Side-chain replacements in a minibinder against a Gluconacetobacter histidine kinase

The target is a histidine kinase from Gluconacetobacter, possibly a single domain of it.

Target sequence: MTDKTESNDAESSAGAHRTRRVLHDVRGLLSPAVLMADKLTTHPDPQVRDAAECILNAVEQAVGRLKDLVPQPEPG

Starting binder: DDDEIDEIVDRLVELARNGGSRERFPRAGRLYIELYRIAGEDEGLRKMLRRFRKRLDEESYRELLEEFLN

This is the structural model for those sequences.
Amino acid sequence: MTDKTESNDAESSAGAHRTRRVLHDVRGLLSPAVLMADKLTTHPDPQVRDAAECILNAVEQAVGRLKDLVPQPEPG
Amino acid sequence: DDDEIDEIVDRLVELARNGGSRERFPRAGRLYIELYRIAGEDEGLRKMLRRFRKRLDEESYRELLEEFLN
């Protein structure tokens, strides 16, 4: 159903491990894509450069959304 | 692992040297660092930053640190 609650106290630690594993996998998937798009930002064709920029923008926004899943370790 | 980190470092060094793509250097650096940070790859992130320090000029490295610390 749509109710994805954290009703599992005993699984709180297990949930954190699953989230970290998923985020690790996402990094492994996105890093090559970012590297490829980054290489295209110096392409001689401006249409290719614009497409690469759109891809990098999209990944940048996706990473921003993923940061909401991870508590920041340092307050200052 | 180490191969990915080496590719990222090579790319950022290239961006920092290339006058036409110099503006993209802070954005690209932030993106790679954020990817490692959200994945919890603290050791990989430390390795990446150490390699940046060795291969980037001082101004570029400081600029990159500013993105990481924000």

All structures and binding outcomes here are computed, not measured, and may be mistaken.

1. The first mutant applies p.Arg27Leu, p.Leu31Arg, p.Arg37Glu and p.Ala39Gln to the starting binder. Binder Arg27 forms salt bridges with target Glu53 and Glu60 and a hydrogen bond with Asn57, while binder Leu31 rests on target Val34, Val59, Glu60 and Val63. Binder Arg37 grazes target Gln72, and binder Ala39 meets target Arg27. The mutant underperforms in silico and has no reliable bound model. Lost charge pairing or a charge among the valines could contribute, but the effects cannot be separated. The starting binder remains the current lead.

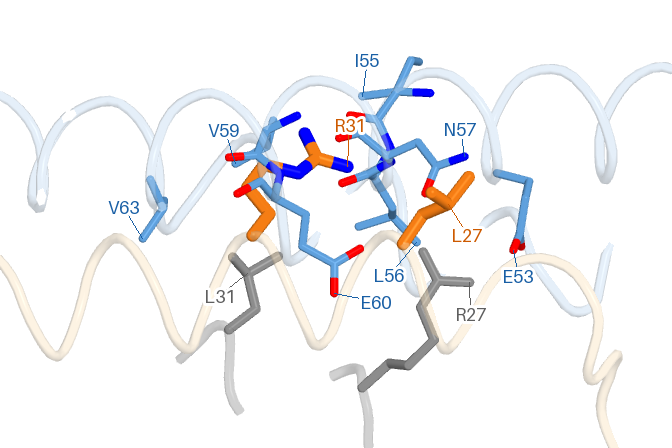
Binder p.Leu31Arg and p.Arg27Leu are overlaid on the starting pose, with old side chains gray, new ones orange and target residues, including Glu53, Glu60 and Val63, blue. Here and below, any dashes link polar atoms that lie close in one sampled model; some don't hold up in repeat predictions, and the text doesn't count them.

2. Next come p.Leu15Phe, p.Ser21Gln, p.Arg27Gln and p.Tyr32Phe. Binder Leu15 and Ser21 only brush target Asp38 and Thr42, respectively, binder Arg27 pairs with the target glutamates, and binder Tyr32 lies against target Val34 and Leu35. In silico, the combination underperforms the current lead and is dropped. Its placement is uncertain, so the loss of positive charge at binder position 27 is only one possible cause.

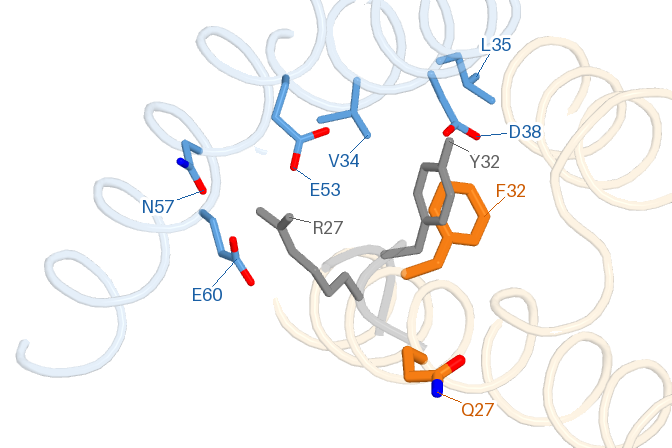
Binder p.Tyr32Phe and p.Arg27Gln are overlaid on the starting pose near target Val34, Leu35, Glu53 and Glu60.

3. This mutant carries p.Ile8Arg, p.Leu15Ile, p.Arg27Ala and p.Leu35Gly. Besides the contacts of binder Leu15 and Arg27, it affects those of binder Ile8 with target Leu35, and of binder Leu35 with target Arg27, Leu30 and Val63. It underperforms in silico, without a dependable complex to inspect. Glycine removes a nonpolar side chain and tends to loosen helices, although any of the replacements may be responsible.

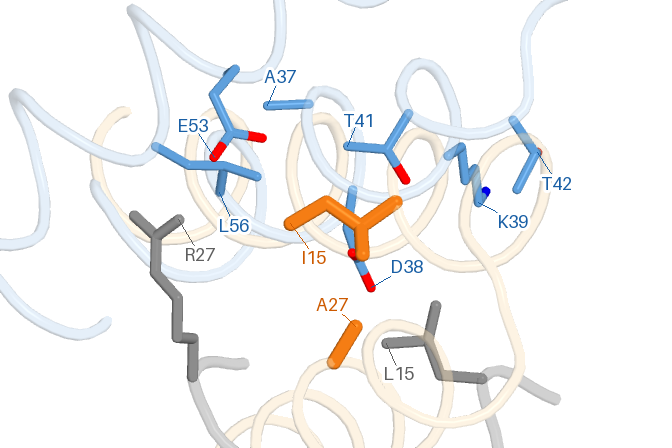
Binder p.Arg27Ala and p.Leu15Ile are overlaid on the starting pose near target Asp38, Glu53 and Leu56.

4. The single replacement p.Arg24His alters a binder arginine on the second helix that touches target Thr41 and forms a salt bridge with target Glu53. The result underperforms the current lead in silico. Its contacts cannot be assigned, but histidine is shorter and mostly neutral, so it probably cannot sustain the charge pair.

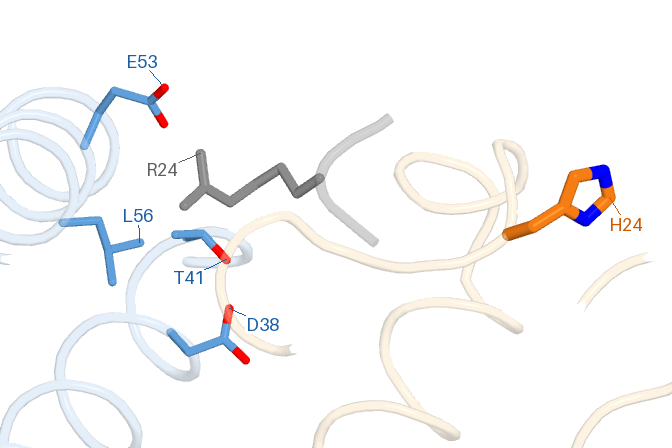
Binder p.Arg24His is overlaid on the starting pose beside target Asp38, Thr41 and Glu53.

5. Farther along that helix, p.Tyr36Pro replaces a binder ring that leans on target Arg27. This mutant underperforms in silico, and no trustworthy binding geometry emerges. Proline lacks the backbone amide hydrogen that a helix uses, so it may distort the helix as well as remove the aromatic contact.

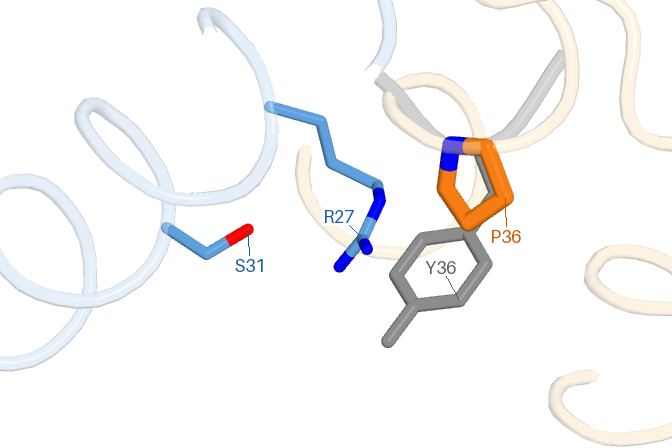
Binder p.Tyr36Pro is overlaid on the starting pose beside target Arg27 and Ser31.

6. With p.Arg27Lys, lysine takes the place of the binder arginine that engages target Glu53, Asn57 and Glu60. The mutant roughly matches the current lead in silico and is not adopted. Lys27 gives up those polar bonds and lies against target Leu56. Elsewhere, the backbone of binder Ile38 gains a hydrogen bond to target Arg20, and binder Ala39 reaches target His24. The original salt bridges seem dispensable here, perhaps because the charge remains and other contacts compensate.

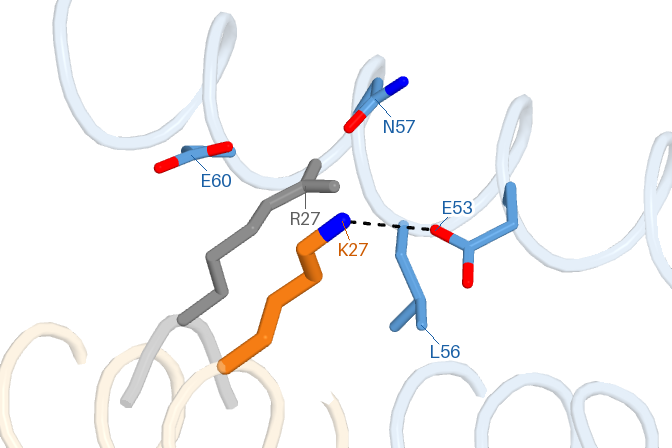
Binder p.Arg27Lys is shown with target Glu53, Leu56, Asn57 and Glu60.

7. On the binder's first helix, p.Leu15Gly removes a side chain that just skims target Asp38. Performance in silico is essentially unchanged, and the current lead stays. Gly15 makes no lasting contact. Binder Arg27 settles against target Asn57 and binder Tyr32 hydrogen-bonds to the backbone of target Leu35, while binder Leu31 leaves target Val34. The removed leucine probably contributes little to the interface.

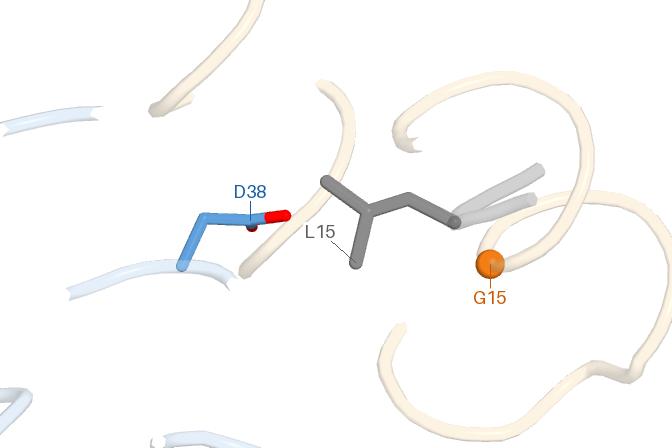
Binder p.Leu15Gly is shown with target Asp38.

8. The replacement p.Ala39Tyr puts a large ring where the binder's methyl group meets target Arg27. In silico, the tyrosine mutant underperforms. Its bound arrangement is unresolved, but a plausible reading is that the end of the second helix sits too close to the target for so much bulk.

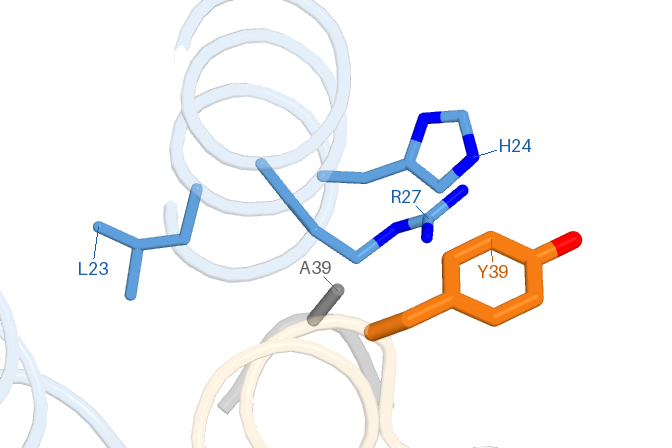
Binder p.Ala39Tyr is shown with target Leu23, His24 and Arg27.

9. In p.Arg11Lys, the outgoing binder arginine rests on target Leu35 and holds target Asp38 through a salt bridge and a hydrogen bond to its backbone. The mutant underperforms in silico and yields no credible pose. Because charge is conserved, arginine's longer reach and its flat, hydrogen-bonding guanidinium group probably matter here.

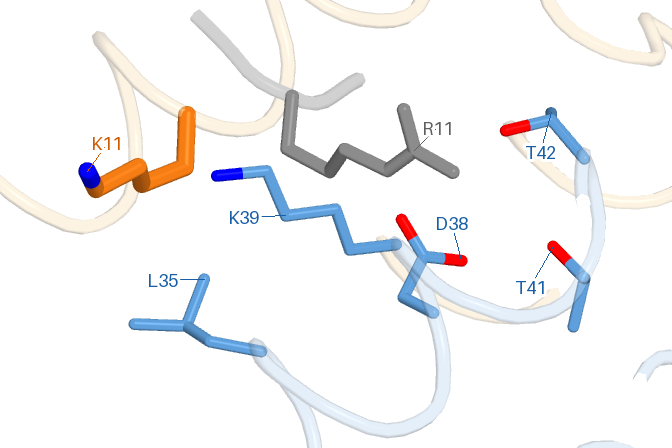
Binder p.Arg11Lys is shown with target Leu35, Asp38 and Lys39.

10. Now p.Leu31Arg appears alone, at the binder leucine facing target Val34, Val59, Glu60 and Val63. It underperforms the current lead in silico. The new contacts are uncertain, but burying a charge among valines is likely to be costly, even with a glutamate nearby. This replacement could have contributed to the first mutant's result.

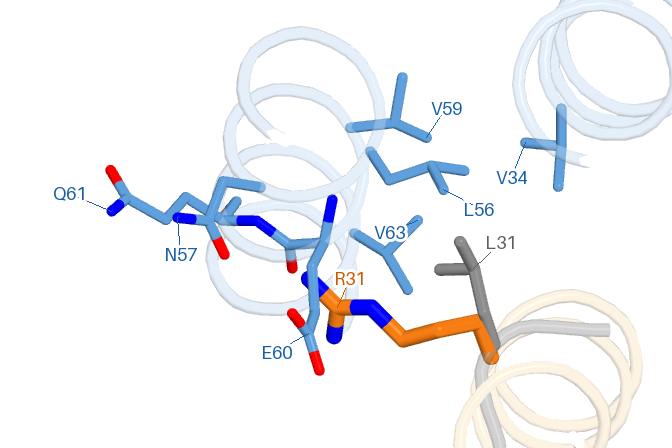
Binder p.Leu31Arg is overlaid on the starting pose among target Val34, Val59, Glu60 and Val63.

11. The replacement p.Tyr32Gln exchanges the binder ring lying on target Val34 and Leu35 for a flexible amide. The mutant outperforms the starting binder in silico and becomes the current lead. Gln32 still touches target Val34 and now hydrogen-bonds to both the side chain and the backbone of target Ser31. Binder Glu7 gains a salt bridge with target Lys39, while binder Leu31 and Glu41 lose packing against target Val34 and Arg27, respectively. The predicted gain plausibly comes from the amide, which can both donate and accept hydrogen bonds at the serine.

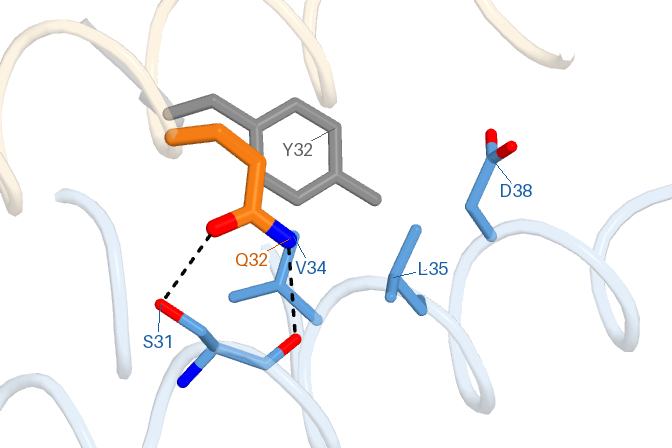
Binder p.Tyr32Gln is shown with target Ser31, Val34 and Leu35.

12. With Gln32 in place, p.Glu7Ala trims the binder glutamate that touches target Leu35 and pairs with target Lys39. The mutant is about level with the current lead in silico, so Glu7 stays. Alanine scarcely reaches target Leu35 and cannot form the salt bridge, which suggests that this bridge did little for the preceding gain.

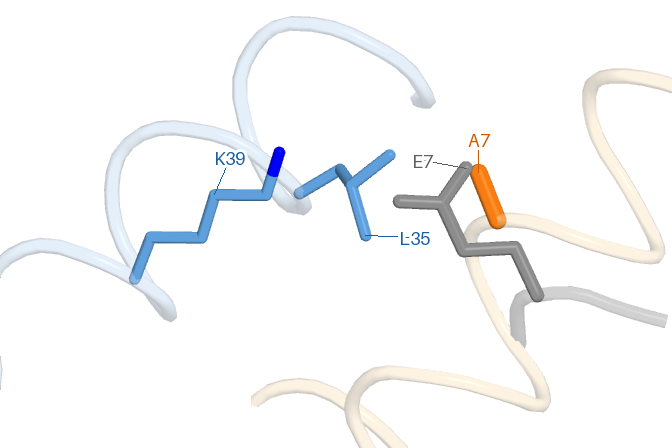
Binder p.Glu7Ala is shown with target Leu35 and Lys39.

13. This mutant combines p.Glu4Gln, p.Gly19Pro, p.Ala28Ile and p.Glu41Asp. Binder Glu4 and Glu41 form salt bridges with target Arg27, and Glu41 also hydrogen-bonds to target His24. Binder Ala28 touches target Asp38, whereas Gly19, in a binder loop, has no stable partner. In silico, the mutant outperforms the current lead by a wide margin, and all four replacements are carried forward. Gln4 hydrogen-bonds to target Arg27 and the backbone of target Gly28, and Ile28 fits against target Val34, Asp38 and Leu56. Pro19 makes no persistent contact, and Asp41 only grazes target Arg27. Binder Arg11 and Leu31 gain packing on target Leu35 and Val34, respectively, while the binder loses the Glu7 salt bridge, the Ile8 contact and Arg11's bond to the target backbone. Fuller nonpolar packing, new hydrogen bonds and a stiffer loop could all help, but none is tested alone.

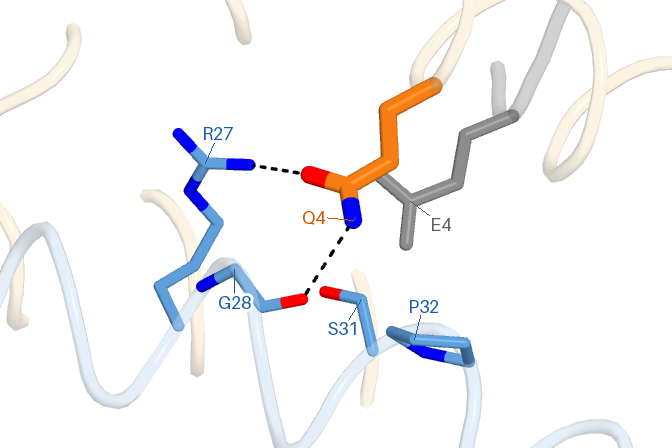
Binder p.Glu4Gln is shown with target Arg27, Gly28, Ser31 and Pro32.

14. At the binder's amino terminus, p.Asp1Ser changes a residue with no consistent target contact. The mutant outperforms the current lead in silico and takes its place. Serine has no regular partner either, so the contacts do not explain the result. It might ease repulsion within the acidic start of the binder.

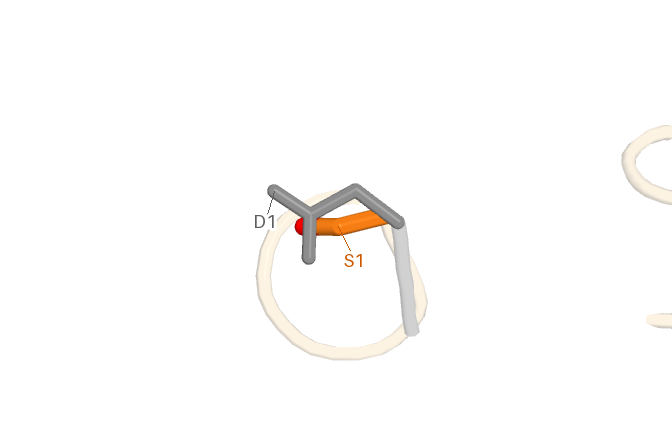
Binder p.Asp1Ser is shown with no target residue near enough to draw.

15. The next mutant brings together p.Arg24Phe, p.Leu31Ala, p.Tyr36Arg and p.Ala39Pro. Binder Arg24 now pairs with target Asp38 and hydrogen-bonds to target Thr41, and binder Leu31 touches target Val34 and Glu60. Binder Tyr36 lies on and hydrogen-bonds to target Arg27, while binder Ala39 meets target His24 and Arg27. The mutant underperforms severely in silico and cannot be placed reliably. Lost polar bonds, reduced packing, repulsion from target Arg27 and a helical proline are all possible causes.

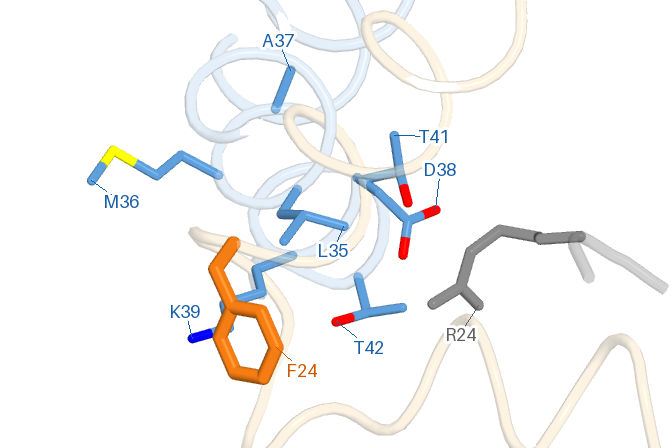
Binder p.Arg24Phe is overlaid on the current lead's pose near target Asp38, Thr41 and Thr42.

16. On its own, p.Arg24Gln puts a neutral amide in place of the binder arginine that engages target Asp38 and Thr41. In silico, it underperforms the current lead by a large margin, with no dependable bound structure. Together with the earlier histidine result, this suggests that polarity is not enough and that the position needs positive charge, reach or both.

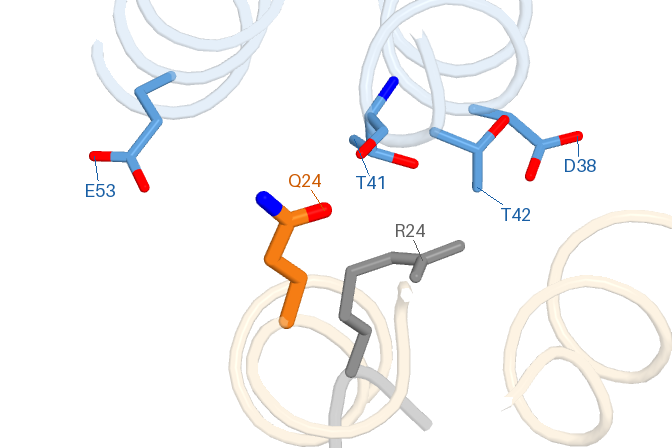
Binder p.Arg24Gln is shown with target Asp38, Thr41 and Glu53.

17. Here p.Glu7Ala and p.Arg27Lys accompany p.Arg30Pro and p.Leu35Val. Binder Glu7 brushes target Leu35, and binder Arg27 engages target Glu53, Leu56, Asn57 and Glu60. Binder Arg30 has no lasting contact, while binder Leu35 rests on target Arg27, Leu30 and Val63. The mutant greatly underperforms in silico, and its geometry is uncertain. The first two replacements are tolerated singly in earlier leads, so suspicion falls on the mid-helix proline and the shorter valine, though neither is isolated.

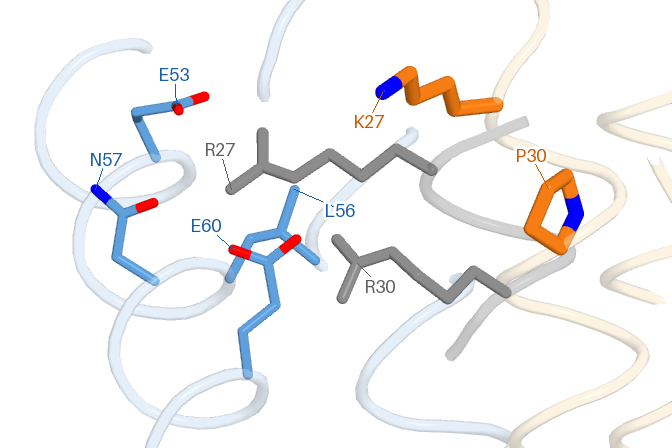
Binder p.Arg27Lys and p.Arg30Pro are overlaid on the current lead's pose near target Glu53, Leu56, Asn57 and Glu60.

The best design overall is mutant 14, which far outperforms the starting binder in silico and has a confidently modelled interface. It carries p.Asp1Ser, p.Glu4Gln, p.Gly19Pro, p.Ala28Ile, p.Tyr32Gln and p.Glu41Asp.

Final binder: SDDQIDEIVDRLVELARNPGSRERFPRIGRLQIELYRIAGDDEGLRKMLRRFRKRLDEESYRELLEEFLN

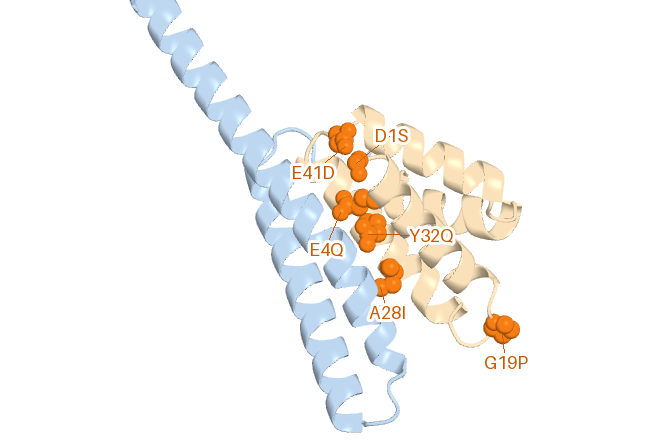
The whole final complex shows the target in pale blue, the binder in pale orange and the side chains that differ from the start as orange spheres.

The predictions favor a binder whose second helix lays nonpolar side chains along the target's helices: binder Ile28, Leu31, Leu35 and Ile38 cover target Leu23, Leu30, Val34, Leu56, Val63 and Leu66. Beside this strip, single replacements support glutamine at binder position 32 for hydrogen bonding to target Ser31, arginines at binder positions 11 and 24 for pairing with target Asp38, and a small residue at binder position 39. Binder position 27, facing target Glu53 and Glu60, accepts arginine or, at least in the starting design, lysine. In the final model, binder Gln4, Tyr36 and Asp41 make polar bonds with target Arg27, the aspartate now through a salt bridge, and binder Glu34 pairs with target Lys67, although the separate value of these bonds is untested.

Within the binder, the predictions disfavor shortening Arg11, neutralizing Arg24, placing arginine at position 31, adding a bulky ring at position 39 and putting proline into the second helix.